The target is a TfoX N-terminal domain-containing protein from Nitrososphaerota.

Target sequence: MPNYHSLKNKVAEIPKVTTKPMFGYQCYSISGKFFVGFSNKNDWQVIIRLPKEEQQIAIKTNGIKPFSHGAKMGWIEVNSTLVTNNSALKWVKKGHEYAKSLAKQ

Starting nanobody, numbered sequentially along the chain: QVQLQESGGGLVQPGGSLRLSCIASGRTSSSYSYGWFRQVPGKERTFVSGIPGLSSSTYYVNSVKGRFTISRDRAKNTVYLQMNSLKPEDTAVYYCAAADFEKEEQYWGQGTQVTVSS

Here is the predicted structure of the unmutated complex.
Amino acid sequence: MPNYHSLKNKVAEIPKVTTKPMFGYQCYSISGKFFVGFSNKNDWQVIIRLPKEEQQIAIKTNGIKPFSHGAKMGWIEVNSTLVTNNSALKWVKKGHEYAKSLAKQ
Amino acid sequence: QVQLQESGGGLVQPGGSLRLSCIASGRTSSSYSYGWFRQVPGKERTFVSGIPGLSSSTYYVNSVKGRFTISRDRAKNTVYLQMNSLKPEDTAVYYCAAADFEKEEQYWGQGTQVTVSS
């Protein structure tokens, strides 16, 4: 089964990110804002916080849907069997930039 | 802060049923998501079932679908896990959790032991 281990490693290498477990996900923060989380069960799923406009675009992709525990705040969930590591990385980069923009407010 | 208190664990035979309760107290919010997790000694805590704070949707790990039901009584600040058709593999300490991903808040109960043995 495909997984997001490679993506998780790339996220962990980003300068100044911190991490903690959250509700069954290993979540990463930048400047005090969560932007991405990886399922603890073999990293088959990633959750990503996006601006609401970007969330609405992302969920049109097969394998991406609103994350039920954060849908109103722009979170998506992305399935590794349907969305490649490279495609998911593009959304993670948007989430990282979004989290940085929230911290500057 | 939020305190979570589980109850309802115990010893049951295979095929039996148990109902777990989790009472939330303190500075609770309607936006908190609640879930049940379980842990077998020597292994990490794993997701069992969840109910989002702002939705009526329910979520289950595949191994419990059709056997376990999560529900919530908002008036009592209580979350339930009805466990039917219990198997020895369901033996674990069951933890209640509350979380808000936006606020980065998470709280855990102390756990309640469920043992399924003949």
């Amino acid at each position: 089964m495909p997984n997001y281990h490679s993506l998780k490693n790339k996220v962990a290498e980003i300068p100044k990110v911190t991490t903690k477990p959250m509700f069954g996900y290993q979540c990463y923060s930048i400047s005090g804002k969560f932007f991405v989380g990886f399922s603890n069960k073999n990293d088959w799923q990633v959750i990503i916080r996006l601006p609401k406009e970007e969330q609405q675009i992302a969920i049109k992709t097969n394998g991406i849907k609103p994350f039920s525990h954060g849908a109103k705040m722009g979170w998506i969930e992305v399935n590794s069997t349907l969305v490649t590591n490279n495609s998911a990385l593009k959304w993670v980069k948007k989430g990282h930039e979004y989290a940085k923009s929230l911290a500057k407010q | 802060q939020v305190q979570l208190q589980e109850s309802g664990g115990g010893l049951v035979q295979p095929g039996g049923s148990l109902r777990l309760s989790c009472i939330a107290s303190g500075r609770t919010s309607s936006s908190y998501s609640y879930g049940w997790f379980r842990q077998v000694p020597g292994k990490e805590r794993t997701f069992v079932s969840g109910i989002p704070g702002l939705s009526s949707s329910t979520y289950y790990v595949n191994s419990v679908k059709g056997r376990f039901t999560i529900s919530r009584d908002r008036a009592k600040n209580t979350v339930y896990l009805q466990m039917n058709s219990l198997k020895p593999e369901d033996t674990a300490v069951y933890y209640c959790a509350a979380a808000d991903f936006e606020k980065e808040e998470q709280y855990w109960g102390q756990g309640t032991q469920v043992t399924v043995s003949s």

All structures and binding outcomes described here are computational predictions, and none has been measured.

## D100N and E104Q

The effect of D100N and E104Q on predicted binding is positive, and this variant becomes the current lead. Both edits replace a CDR3 carboxylate with a neutral amide. Like the glutamate before it, Gln104 hydrogen-bonds to target Lys20 through its own backbone and to the backbone of target Phe34, against which it also packs. It adds a hydrogen bond to the target's Gly32 backbone, plausibly because an amide can donate as well as accept, and rests against Lys33. Position 100 only grazes target Met22 in either form, so Gln104 is the likelier contributor, although the edits are not separated.

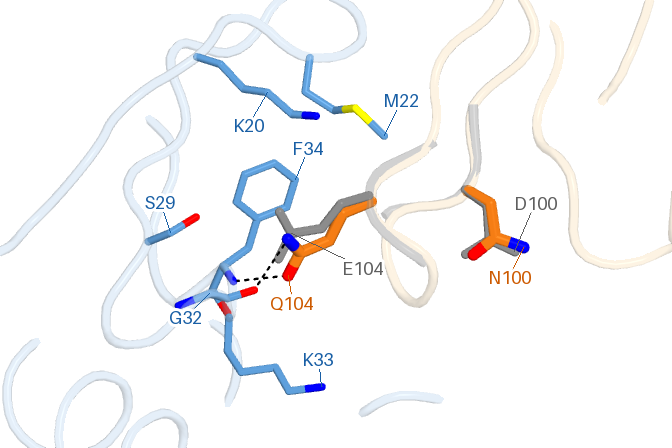
E104Q and D100N near target Lys20, Met22, Gly32, Lys33 and Phe34, with old side chains in gray, new ones in orange and target residues in blue. Dashes in these pictures mark polar contacts in a single prediction; the text goes by what most predictions agree on, which may be fewer bonds.

## Y32D

Benchmarked against the current lead, the Y32D variant ranks higher for predicted binding and is carried forward. Neither residue at this CDR1 position has a steady contact with the target, so the contacts do not explain the gain.

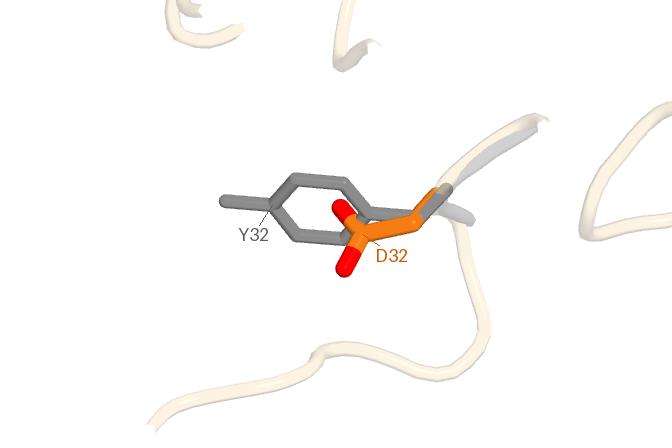
Y32D, with no target residue close enough to be drawn.

## G35Y and E105L

All told, the G35Y/E105L variant is predicted to bind far more weakly and is set aside. In the lead, CDR1 Gly35 just brushes target Phe23, and CDR3 Glu105 brushes Met22. The variant has no reliable pose, though a tyrosine may simply be too large for the space beside Phe23.

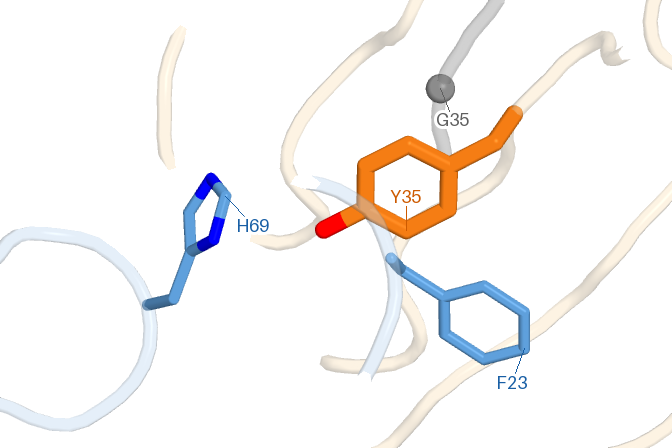
G35Y beside target Phe23 and His69.

## L54E, S56D, F101W and E105V

Together, L54E, S56D, F101W and E105V have a positive effect on predicted binding, and all join the lead. In CDR2, Glu54 retains the leucine's packing on target Lys72 and adds a salt bridge. In CDR3, Phe101 lay among target Met22, Phe23, Ile47, Phe67, His69 and Trp75. Trp101 drops the Phe23 contact here but also reaches Tyr25, Cys27, Phe34 and Met73, suggesting that its larger ring better fills this mostly hydrophobic pocket. Positions 56 and 105 make little or no contact before or after, and no edit can be credited alone.

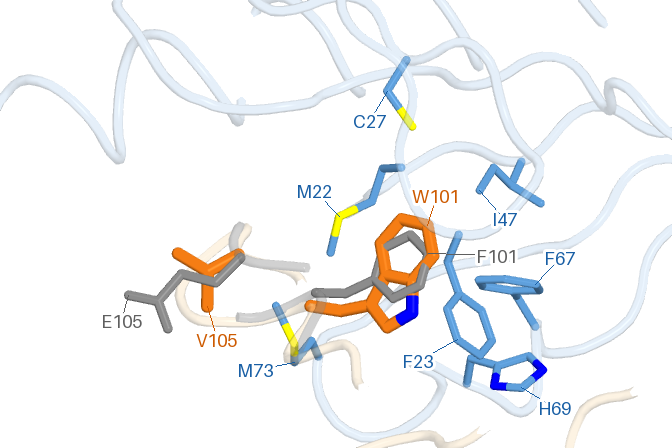
F101W and E105V with target Met22, Phe23, Cys27, Ile47, Phe67, His69 and Met73.

## N100D and W101F

Against the current lead, the N100D/W101F variant ranks lower for predicted binding, and neither reversion is kept. Phe101 touches only target Met22, Phe23, Phe67 and His69, giving up much of the pocket, while position 100 remains peripheral. The smaller ring is the more probable cause.

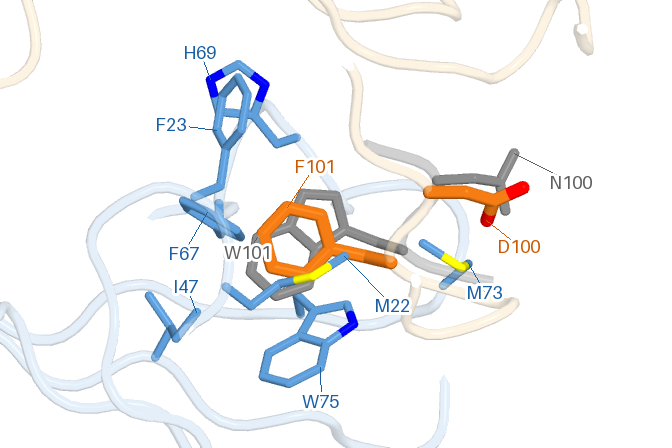
W101F and N100D with target Met22, Phe23, Ile47, Phe67, His69, Met73 and Trp75.

## P52K

Overall, the P52K variant is expected to bind far more weakly and is discarded. CDR2 Lys52 packs on target Ser68 and His69, as the proline did. However, binder Ser33 loses its packing on His69, Tyr59 its hydrogen bond to Ser68, and Trp101 its contact with target Phe34. The compact, rigid proline may hold a loop shape that a long, flexible side chain cannot.

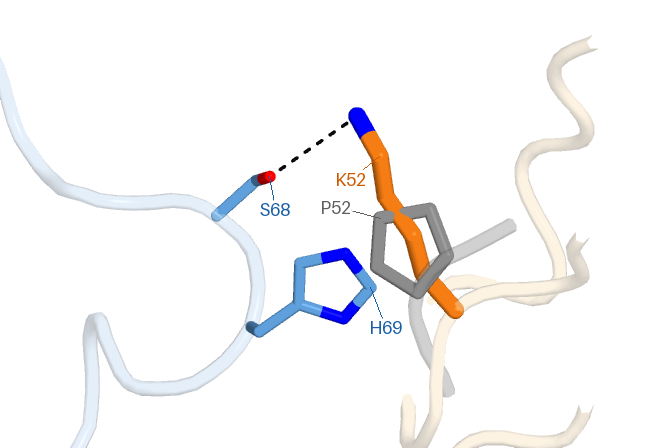
P52K against target Ser68 and His69.

## S57G and Y59N

The predicted effect of S57G and Y59N on binding is positive, and both enter the lead. In CDR2, Ser57 had no steady contact, whereas the Gly57 backbone hydrogen-bonds to target Ser68. Position 59 exchanges the tyrosine's hydrogen bond to Ser68 for one from asparagine to target His69, and binder Ser55 gains one to the Ser68 backbone. A flexible glycine and a shorter polar side chain may together let CDR2 settle closer to this target loop.

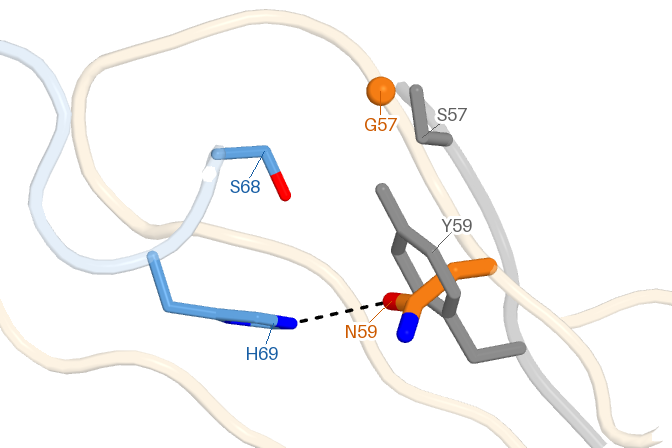
Y59N and S57G beside target Ser68 and His69.

## W101Y

Benchmarked against the current lead, the W101Y variant ranks far lower for predicted binding, so tryptophan stays. Tyr101 gains a hydrogen bond to the backbone of target Met22, but packs only on Met22, Phe67 and His69. Binder Gln106 also loses its hydrogen bond to the target's Pro21 backbone. As with phenylalanine, the smaller ring appears to underfill the pocket, and the added polar contact evidently does not compensate.

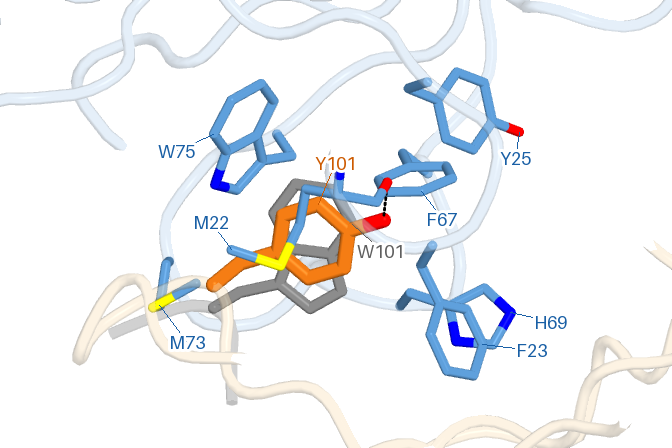
W101Y with target Met22, Phe23, Tyr25, Phe67, His69, Met73 and Trp75.

## S55Q and Q106L

All told, the S55Q/Q106L variant is modelled as binding far more weakly and is not retained. Gln55 rests on target Ala71 instead of hydrogen-bonding to the Ser68 backbone. In CDR3, Gln106 packed on target Met22 and hydrogen-bonded to the backbone of Pro21 and Phe23, whereas Leu106, lacking a polar side chain, merely packs on Phe23. Binder Trp101 also loses target Phe34. Either edit could account for the decline.

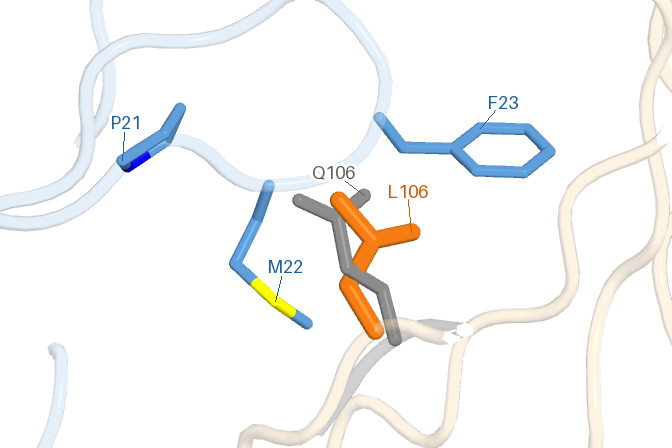
Q106L beside target Pro21, Met22 and Phe23.

## S33L and D56L

The effect of S33L and D56L on predicted binding is strongly negative, and the lead stands. CDR1 Leu33 still packs on target Phe23 and His69 but cannot reproduce the serine's hydrogen bond to His69. Leu56 loses the aspartate's marginal contact with target Ser68. Binder Pro52 and Gly57 also part from Ser68, and Glu54 no longer packs on Lys72, as though extra bulk displaces CDR2.

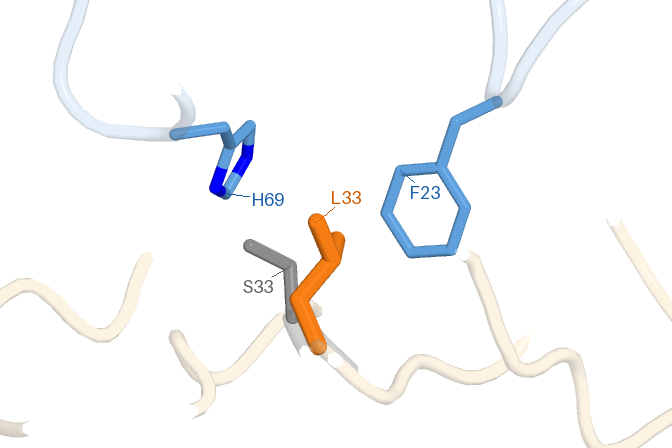
S33L against target Phe23 and His69.

## S33H and A99L

Relative to the current lead, the S33H/A99L variant ranks far lower for predicted binding and is dropped. Binder Ser33 and CDR3 Ala99 both lie against target Phe23 in the lead, so enlarging them may crowd that ring. With no dependable pose, this remains conjecture.

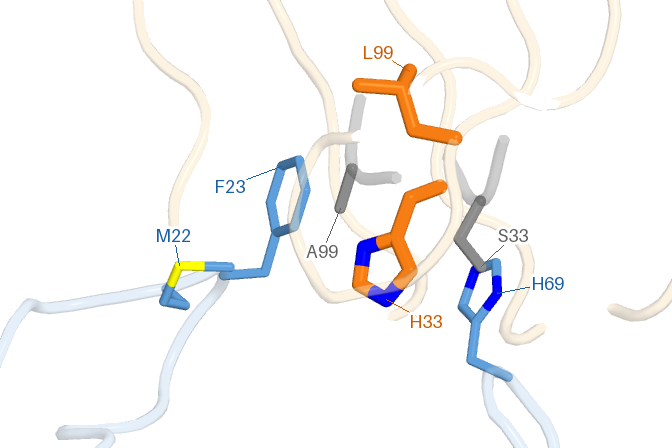
S33H and A99L near target Met22, Phe23 and His69.

## S33Q, Y34T, S55N and N100L

Taken as a whole, the S33Q/Y34T/S55N/N100L variant is predicted to bind far more weakly and is rejected. Although polar, Gln33 packs on target Phe23 and His69 without the serine's hydrogen bond, and Asn55 loses the bond to the Ser68 backbone. Binder positions 34 and 100 remain marginal. Packing is also lost between framework Phe37 and target Gly24, Pro52 and Ser68, and Glu54 and Lys72. Side-chain length may matter as much as polarity at positions 33 and 55.

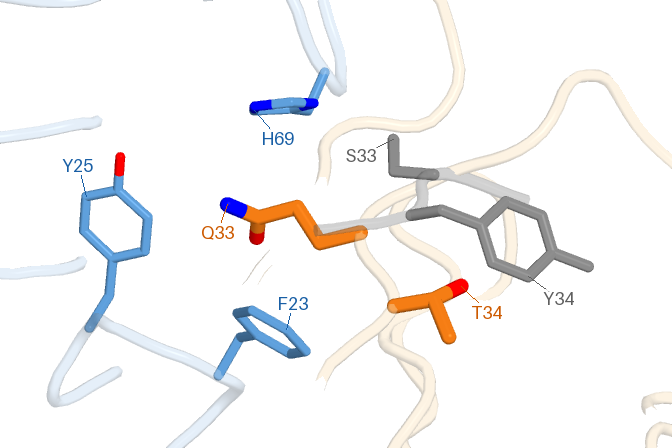
S33Q and Y34T near target Phe23, Tyr25 and His69.

## S33Y and G57S

S33Y and G57S have a strongly negative effect on predicted binding, and neither is adopted. The edits replace the serine that bonds to target His69 and the glycine that bonds to Ser68, and no trustworthy pose emerges. Since an earlier lead accommodated Ser57, the bulky Tyr33 is the stronger suspect.

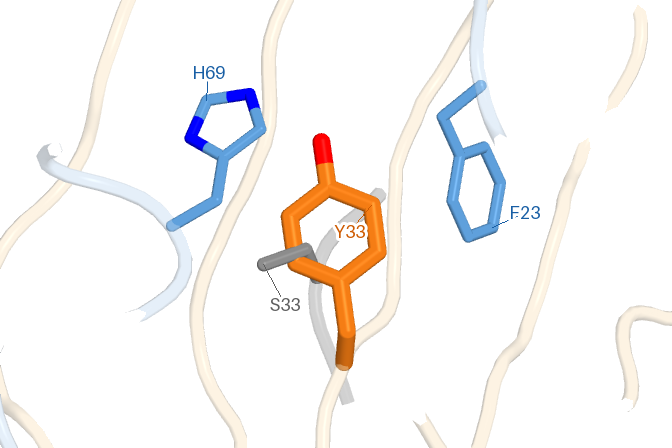
S33Y beside target Phe23 and His69.

## I51F and P52F

Benchmarked against the current lead, the I51F/P52F variant ranks far lower for predicted binding and goes no further. Phe51 remains peripheral, like the isoleucine, and Phe52 keeps the proline's contacts with target Ser68 and His69. Binder Ala99 gains packing on target Met22, but Ser55 and Gly57 lose their hydrogen bonds to Ser68, and Glu54 its packing on Lys72. As with Lys52, the damage appears at other positions, suggesting an altered CDR2 shape.

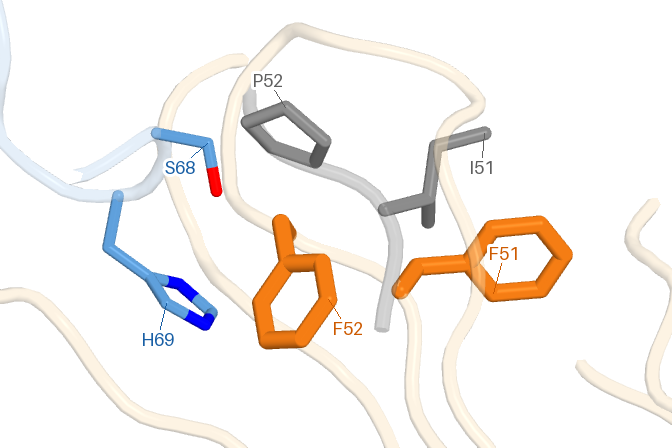
P52F and I51F near target Ser68 and His69.

## Q104L

All told, the Q104L variant is expected to bind far more weakly, so glutamine remains. Leu104 preserves the packing on target Lys33 and Phe34 but loses the hydrogen bonds to Lys20, Gly32 and Phe34, and binder Trp101 slips off Phe34. Because the packing at position 104 survives, the polar contacts seem to be what matters there.

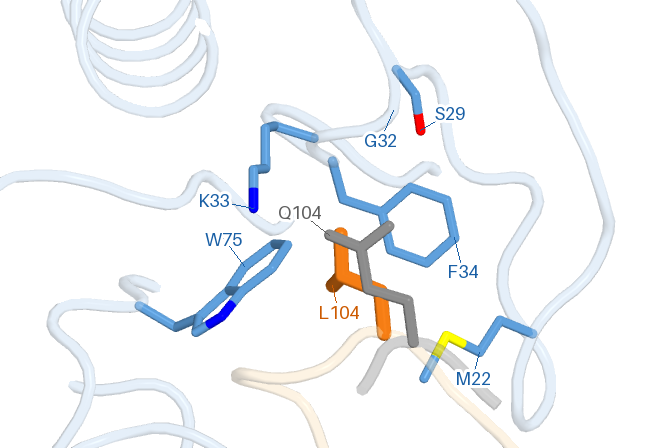
Q104L near target Gly32, Lys33 and Phe34.

## G53A and V105E

The effect of G53A and V105E on predicted binding is roughly neutral, and the lead is unchanged. CDR2 position 53 has no steady contact in either form, and position 105 only skims target Met22. Binder Ser33 loses its packing on target Phe23 and Ser55 its bond to Ser68, apparently at little net cost.

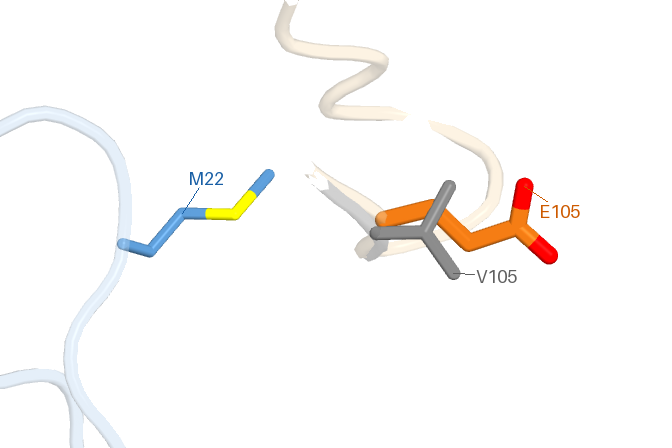
V105E near target Met22.

## P52M and Q106L

Compared with the current lead, the P52M/Q106L variant ranks far lower for predicted binding and is not pursued. It removes the proline lying on target Ser68 and His69 and the glutamine bonded to Pro21 and Phe23. No credible pose is obtained, but the result agrees with earlier substitutions at both positions.

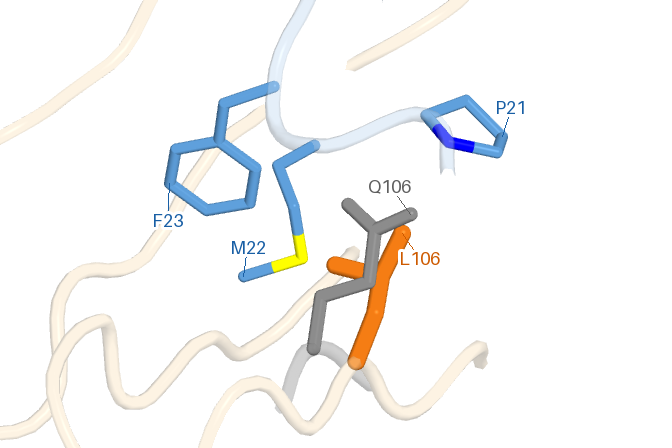
Q106L near target Pro21, Met22 and Phe23.

## The resulting design

The best design carries Y32D, L54E, S56D, S57G, Y59N, D100N, F101W, E104Q and E105V. It ranks far above the starting nanobody for predicted binding, and its interface is modelled with confidence.

Final sequence: QVQLQESGGGLVQPGGSLRLSCIASGRTSSSDSYGWFRQVPGKERTFVSGIPGESDGTNYVNSVKGRFTISRDRAKNTVYLQMNSLKPEDTAVYYCAAANWEKQVQYWGQGTQVTVSS

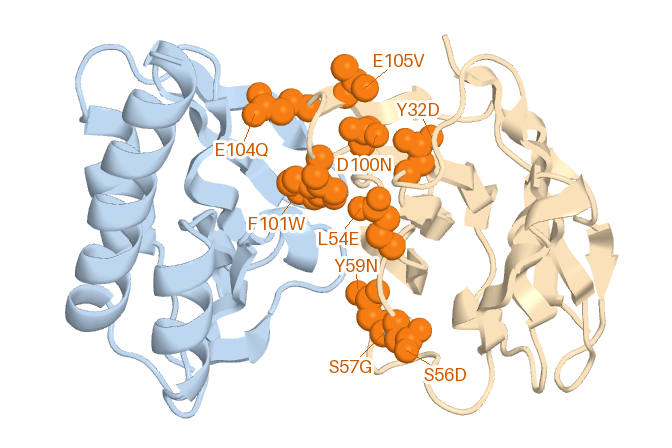
The whole final complex, with the target in pale blue, the binder in pale orange and side chains that differ from the start as orange spheres.

The predictions favor a large aromatic anchor at binder position 101, where tryptophan fills the pocket formed by target residues including Met22, Phe34, Ile47, Phe67 and Trp75. Nearby, they favor glutamines at 104 and 106 that hydrogen-bond to the target's backbone. Target Phe23 is cradled by binder Phe37 and the small Ser33, Ala97 and Ala99. The target's Ser68 and His69 suit compact or short polar partners, namely Ser33, Pro52, Ser55, Gly57 and Asn59, while Glu54 complements target Lys72.

The predictions disfavor smaller rings at binder position 101, leucine at 104 and longer side chains in place of Pro52. Enlarging Ser33, Gly35 or Ala99 and placing leucine at 106 also appear best avoided, although these edits occur only in combination with others.